# A nanobody against a PF13031 family protein, one mutation at a time

The most distinctive feature of this site is an exposed tyrosine on a loop of the target, a broad aromatic ring that several parts of the nanobody crowd around. The target is a PF13031 family protein from Bacteriovoracales. Everything said here about structure or outcome is a prediction model's reading of the interface; nothing was measured at the bench.

Target sequence: MTFRQITNVQKDINDNIIGVCNSGNYWSPRRATEVISDIKSGNYDYFVNVNGKKVDVLVKSNGGSEYLTTAPDNYSSNNLDNLPPC

Starting nanobody: EVQLVESGGGLVQPGGSLRLSCAASGRTSSLAEMGWFRQAPGQEREFVALILLRKGSTDYSDSAKGRFTISRDNAKNTVYLQMNSLKPEDTGVYFCAAQREGQDRPDYWGQGTQVTVSS

The two are predicted to dock like this:
């Protein structure tokens, strides 16, 4: 299993995460839909570094739409939103 | 250590096909994925295709999708890149790469094989 660190995100005009990146890595940039597929298939695990700790990136569903988040529930912050832009 | 040896490069006309091979030897049991990168003169090395060795799942760059196919021989530590509908833009040195389990990028590289697409 290969782990991939996300260091930056791309957002659309509505602040939805539509892409991720880690400059200098061959897979970067990668569309959010592809990251969702990678996680669901078990091909790759994605994480962010928060104060030196790995925090897993999860796929969640809202109203039939899938999205990426580090928040395990609605009361936790999403660390992806705090990453700088690609 | 792991050694990677590419073969199959050559000169081909636009629209033609080539099949590249990469034979891996040495401590290959630690490898998680193998793949292909290419480099044109004056350009940075770019990703082309990969295969996950445990699952056989594949991925491609946008420029390779629909034209190139990566595969492997289960009986050998060999990975292939079938390149169809070749264009002059595909010209470059093609490098085989391998990545060990737990690494975040390739840590073994071959010497490269030249692919030239020209009329």
């Amino acid at each position: 299993m290969t782990f991939r660190q996300i260091t930056n995100v791309q957002k659309d005009i509505n602040d939805n995460i539509i892409g991720v990146c880690n400059s200098g890595n061959y897979w970067s940039p990668r569309r959010a839909t592809e990251v969702i597929s990678d996680i669901k298939s078990g091909n790759y695990d994605y994480f962010v570094n928060v104060n030196g700790k790995k925090v897993d990136v999860l796929v969640k569903s809202n109203g039939g739409s899938e999205y990426l988040t580090t928040a395990p529930d609605n009361y936790s912050s999403n660390n992806l939103d705090n990453l700088p832009p690609c | 250590e792991v050694q990677l040896v590419e073969s199959g490069g050559g000169l081909v006309q636009p629209g033609g096909s080539l099949r590249l091979s990469c034979a891996a030897s040495g401590r290959t049991s630690s490898l998680a994925e193998m793949g292909w990168f290419r480099q044109a003169p004056g350009q940075e090395r770019e990703f082309v295709a990969l295969i996950l060795l445990r699952k056989g799942s594949t991925d491609y760059s946008d420029s390779a999708k629909g034209r190139f196919t990566i595969s492997r021989d289960n009986a050998k530590n060999t990975v292939y890149l079938q390149m169809n509908s070749l264009k002059p833009e595909d010209t470059g040195v093609y490098f085989c790469a391998a990545q060990r389990e737990g690494q975040d990028r390739p840590d073994y590289w071959g010497q490269g094989t030249q692919v030239t697409v020209s009329s």

Residues are numbered sequentially along each chain, not by an antibody scheme. The tyrosine is the target's Y26. In the starting model it was met by the binder's F37, F47, L50 and P106, and it shared a hydrogen bond with binder E33, which also bonded to the target's Y44. Nearby lay a polar loop, G42 to Y44, and a basic patch containing R4, R30 and R31. Binder D59 formed a salt bridge with R30, and D62 formed one with R31. At the target's N-terminus, binder E101 hydrogen-bonded to the backbone of M1.

In each round, a mutated binder was compared with the parent sequence, the best design so far.

## K55Q

K55, in CDR2, used its side chain to hydrogen-bond to the backbone of the target's S41 and G42. The mutation kept a polar side chain but removed the charge. Entry for the K55Q variant, as predicted: equivalent binder. The parent sequence stayed. Q55 only grazed G42 and N43, so the contacts looked thinner without any predicted cost, and they don't explain the tie.

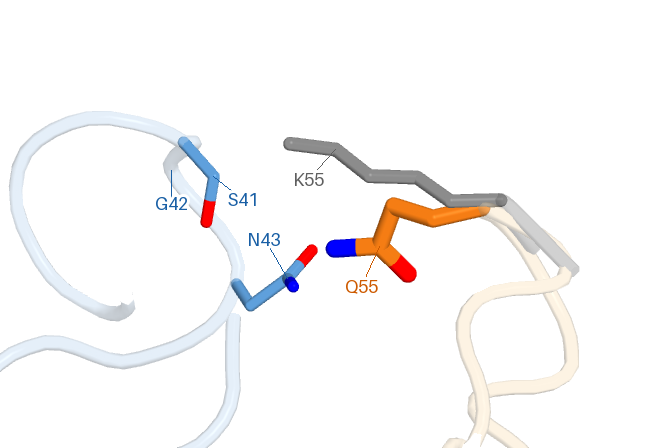
K55Q in close-up, with the old side chain gray, the new one orange and the target's S41, G42 and N43 blue. These views use one predicted model apiece and draw its polar contacts as dashes; the discussion ignores those that don't recur across predictions.

## A32K

A32, in CDR1, made only slight contact with the target's T2. Lysine put a long, positively charged side chain there. Of the two, the parent sequence was the better predicted binder, and it was kept. The model could not settle on a pose for the variant, so there are no contacts to interpret. The added bulk and charge may have been hard to accommodate.

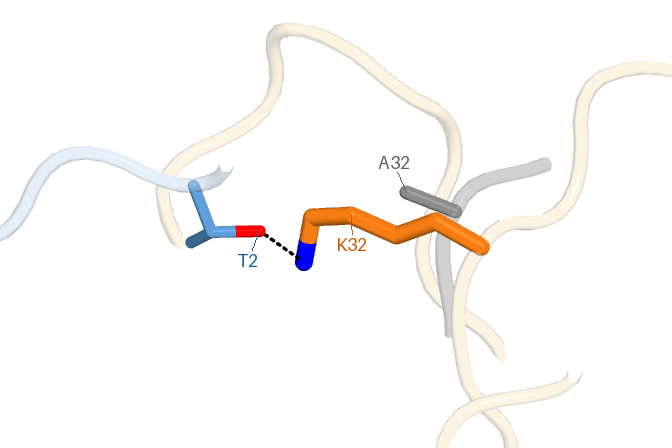
A32K in close-up, with the target's T2.

## S57Y

S57, in CDR2, hydrogen-bonded to the target's N43. Tyrosine kept a hydroxyl and added a large aromatic ring. With S57Y, the binder was predicted to bind the target more tightly, and the variant became the parent sequence. Y57 lay against N43 and hydrogen-bonded to R30, while the salt bridge between binder D62 and target R31 disappeared. The larger side chain probably made up for that loss by covering more of the loop.

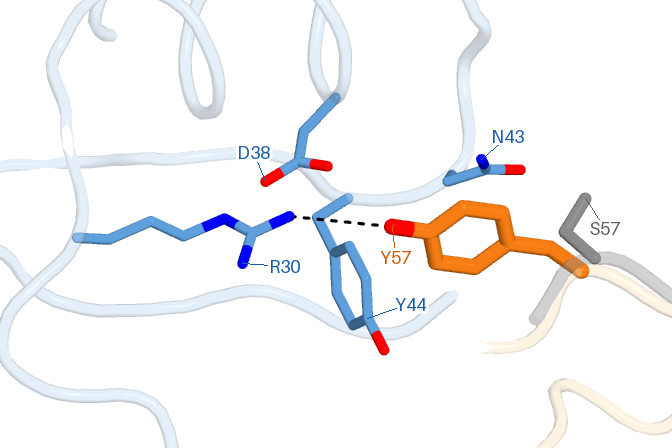
S57Y in close-up, with the target's R30, D38, N43 and Y44.

## L52G

L52, in CDR2, rested against the target's N43 and Y44. Glycine removed the side chain entirely. Entry for the L52G variant, as predicted: badly impaired binder. The parent sequence stayed. No trustworthy placement emerged for the variant, which would fit the loss of a nonpolar side chain from the middle of the contact.

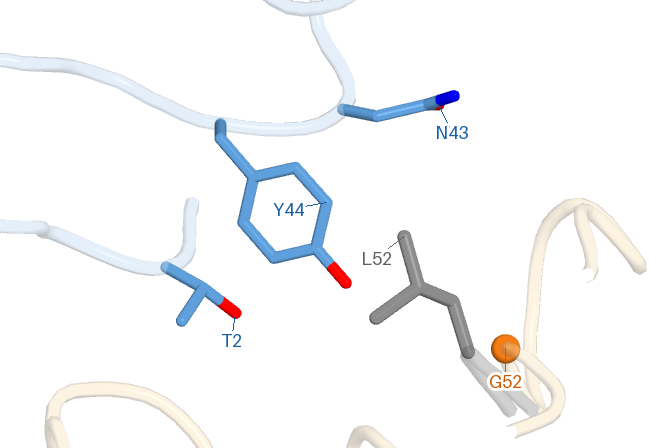
L52G in close-up, with the target's T2, N43 and Y44.

## L52S

The same leucine, with the same contacts to N43 and Y44, was replaced by serine, which is small and polar. Of the two, the parent sequence was by far the better predicted binder, and it was retained. Again the model gave no dependable pose. Since serine and glycine both lack leucine's nonpolar bulk, that bulk is the likely requirement.

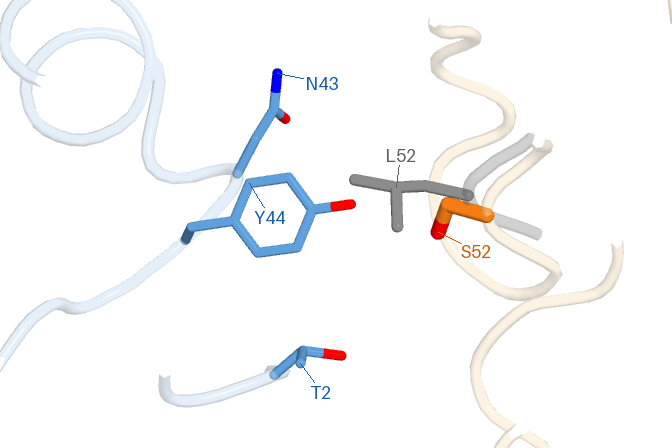
L52S in close-up, with the target's T2, N43 and Y44.

## K55P

K55 still held the backbone of the target's S41 and G42 through its side chain. Proline offered a nonpolar ring in its place. With K55P, the binder was predicted to bind less tightly, and the parent sequence stayed. P55 made only light contact with N43. Losing the hydrogen bonds can't be the whole reason, because K55Q lost them too and tied. Proline's lack of a polar side chain may matter more.

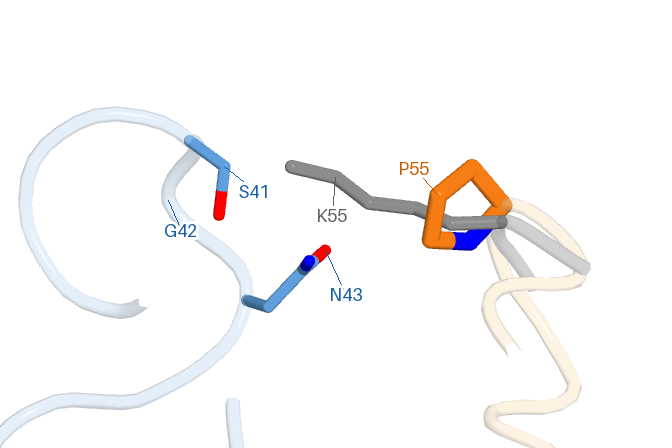
K55P in close-up, with the target's S41, G42 and N43.

## Q99L

Q99, in CDR3, lightly touched the target's T2 and Y26. Leucine is similar in size but nonpolar. Entry for the Q99L variant, as predicted: impaired binder. The parent sequence stayed. L99 kept only a faint contact with Y26. Elsewhere in CDR3, the hydrogen bond from D104's backbone to target N25 was lost, as was P106's contact with Y26. The damage seems to have spread beyond the mutated residue, for reasons the contacts don't show.

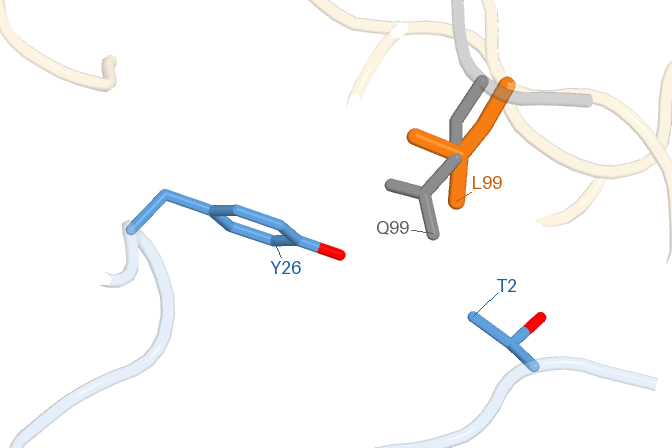
Q99L in close-up, with the target's T2 and Y26.

## D59E/P106F

This round carried two mutations. D59, in CDR2, formed a salt bridge with the target's R30, and P106, in CDR3, sat against Y26. Glutamate kept the negative charge on a longer side chain, and phenylalanine brought an aromatic ring. Of the two, the variant was the better predicted binder, and it became the parent sequence.

E59 now paired with both R4 and R30, though it also sat near the like-charged D38. F106 stayed against Y26. In CDR3, Q99 gained contact with T2, D104 gained contact with F3, and Q103 formed a backbone-to-backbone hydrogen bond with F3; D104's backbone bond to N25 was lost. The second salt bridge probably helped, but this round can't divide the credit between the mutations.

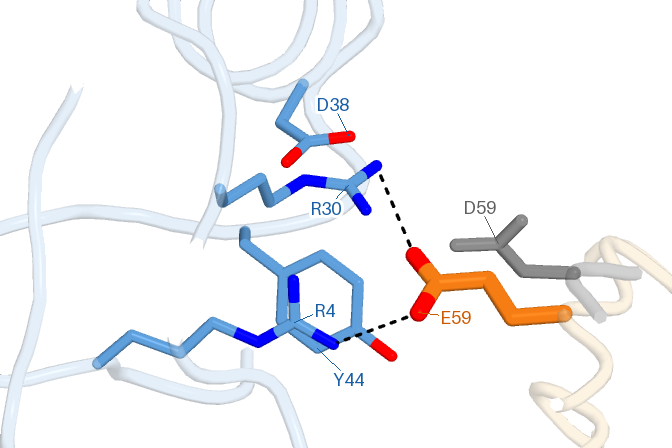
The D59E part of the double mutation in close-up, with the target's R4, R30, D38 and Y44.

## E33Q

E33, in CDR1, touched the target's Y44 and hydrogen-bonded to it. Glutamine is nearly the same size but uncharged. With E33Q, the binder was predicted to bind more tightly, and the variant became the parent sequence. Q33 hydrogen-bonded to both Y26 and Y44 and lay against T2, while Q99 lost its own contact with T2. A neutral polar side chain probably suits these uncharged neighbors better than a negative one.

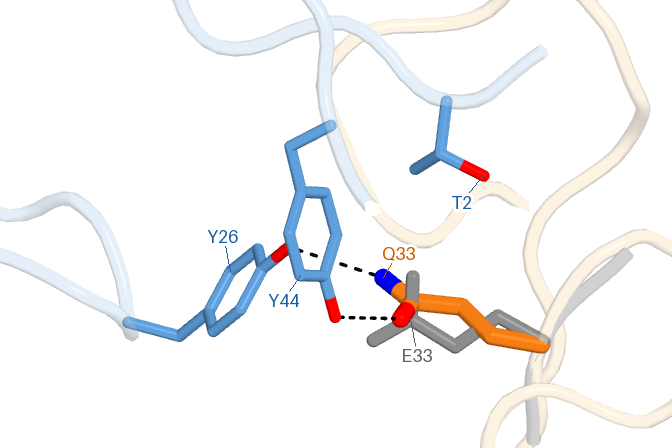
E33Q in close-up, with the target's T2, Y26 and Y44.

## L50V

L50, in CDR2, was pressed against the target's Y26. Valine is also nonpolar, but smaller. Entry for the L50V variant, as predicted: improved binder. It became the parent sequence. V50 kept the contact with Y26, and Q33 regained contact with Y44. The smaller side chain may simply fit better here, though the contacts give only a modest explanation.

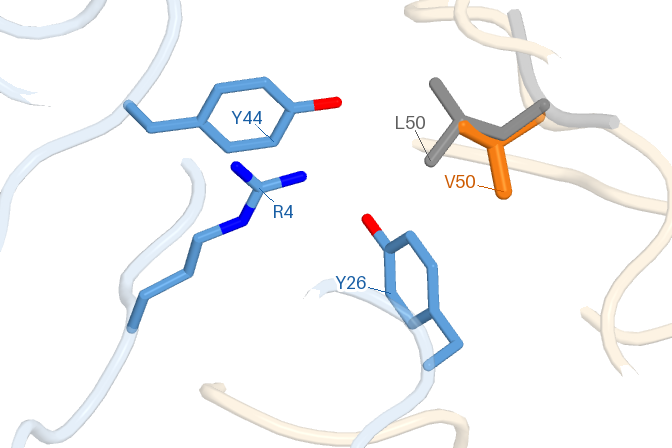
L50V in close-up, with the target's R4, Y26 and Y44.

## Y57G

By this point Y57 lay against both N43 and Y44 of the target. Glycine removed its side chain. Of the two, the parent sequence was by far the better predicted binder, and it was kept. G57 held no lasting contact with the target, and Q33 lost its contact with Y44. The missing aromatic bulk is the likely cause.

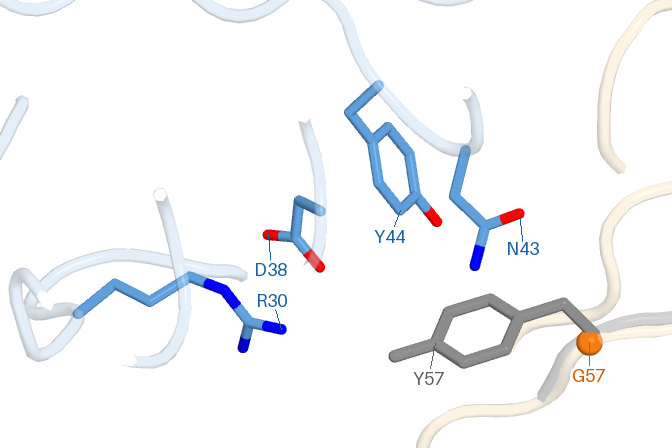
Y57G in close-up, with the target's R30, D38, N43 and Y44.

## Q103M

Q103, in CDR3, met the target's F3 through a backbone-to-backbone hydrogen bond. Methionine changed the side chain from polar to nonpolar. With Q103M, the binder was predicted to bind just as tightly, and the parent sequence stayed. The backbone bond survived, which fits a position where the side chain itself contributes little.

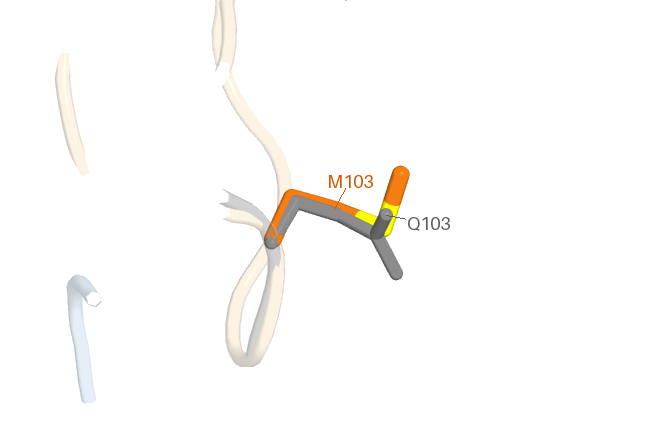
Q103M in close-up, with no target residue near enough to be drawn.

## K55R

K55 again held the backbone of the target's S41 and G42. Arginine kept the positive charge on a larger side chain. Entry for the K55R variant, as predicted: equivalent binder. The parent sequence stayed. R55 kept the hydrogen bond to S41's backbone and lay against G42 and N43, so one set of polar contacts seems to have stood in for another.

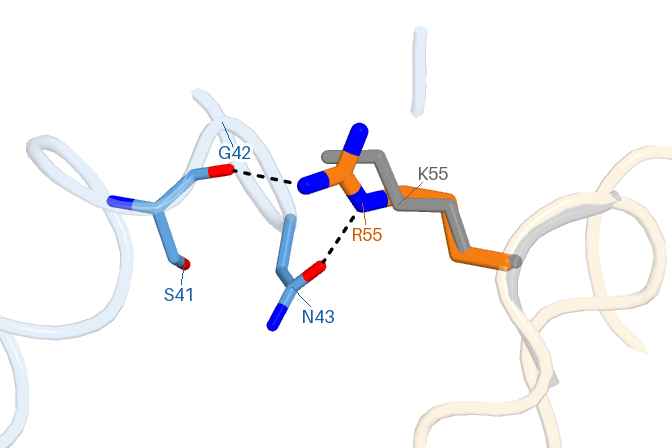
K55R in close-up, with the target's S41, G42 and N43.

## E59D

E59 bridged the target's R4 and R30, with D38 close by. Aspartate has the same charge on a shorter side chain. Of the two, the parent sequence was the better predicted binder, and it was kept. D59 held R30 but lost R4, probably because of its shorter reach. This round tested position 59 alone, and it supports a share of the earlier double mutation's gain for the glutamate.

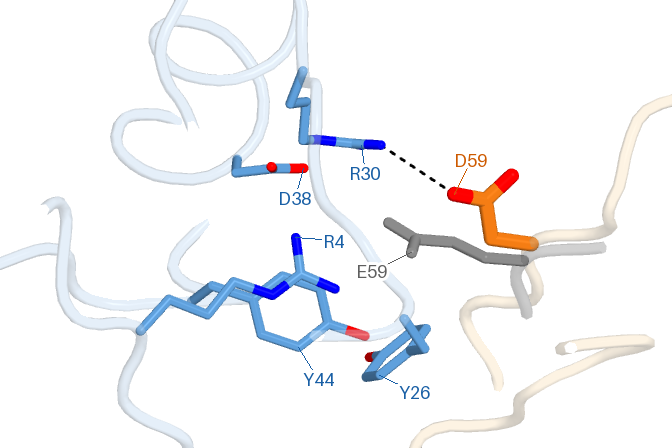
E59D in close-up, with the target's R4, Y26, R30, D38 and Y44.

## Y57Q

Y57 lay against the target's N43 and Y44. Glutamine is polar and fairly long, but has no ring. With Y57Q, the binder was predicted to bind far less tightly, and the parent sequence stayed. Q57 still reached N43 but not Y44. Q33 also lost Y44, and K55 lost its bond to G42's backbone. Polarity and length evidently did not replace the aromatic ring.

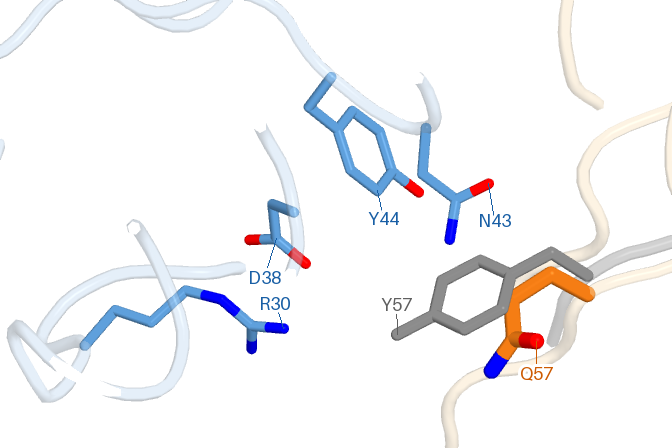
Y57Q in close-up, with the target's R30, D38, N43 and Y44.

## E59W

E59 still formed salt bridges with the target's R4 and R30. Tryptophan is large, aromatic and uncharged. Entry for the E59W variant, as predicted: badly impaired binder. The parent sequence stayed. The model found no reliable pose, and the likely reason is the loss of negative charge facing two arginines.

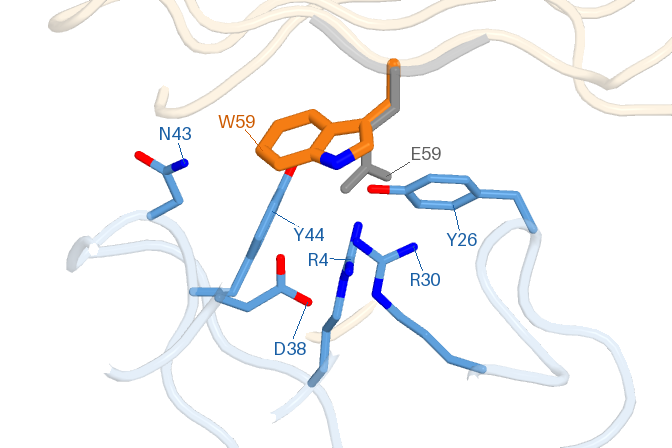
E59W in close-up, with the variant laid onto the earlier design's pose and the target's R4, Y26, R30, D38, N43 and Y44 drawn.

## The final design

The best design overall was the parent sequence left after L50V. It carries E33Q, L50V, S57Y, D59E and P106F, and it was predicted to be a far better binder than the starting nanobody, with a confidently modelled interface.

Final nanobody: EVQLVESGGGLVQPGGSLRLSCAASGRTSSLAQMGWFRQAPGQEREFVAVILLRKGYTEYSDSAKGRFTISRDNAKNTVYLQMNSLKPEDTGVYFCAAQREGQDRFDYWGQGTQVTVSS

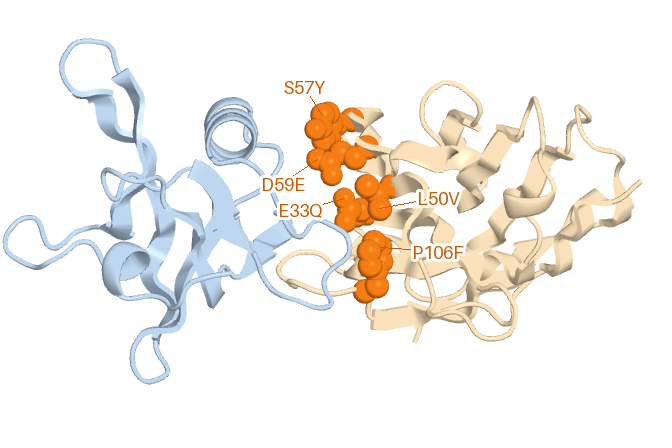
The whole final complex, with the target pale blue, the binder pale orange and the side chains that differ from the start shown as orange spheres.

## What this target wants from a binder

The predictions favor surrounding the target's Y26 with nonpolar side chains: binder F37 and F47 from the framework, a compact valine at 50, and phenylalanine at 106. The case for F106 is the least certain, since it was only tested together with D59E.

Against the loop at N43 and Y44, they favor leucine at 52 and tyrosine at 57. Small replacements at 52 were heavily penalized, as were glycine and glutamine at 57. At 33, a neutral glutamine that can hydrogen-bond to Y26 and Y44 was preferred to glutamate.

Facing R4 and R30, position 59 calls for a negative charge with enough reach: glutamate was favored over aspartate, and uncharged tryptophan fared far worse. Position 55 tolerated lysine, arginine or glutamine, but not proline. At the target's N-terminal strand, CDR3 works largely through its backbone, and the side chain at 103 appears free to vary. Lysine at 32 and leucine at 99 are best avoided, though each rests on a single prediction.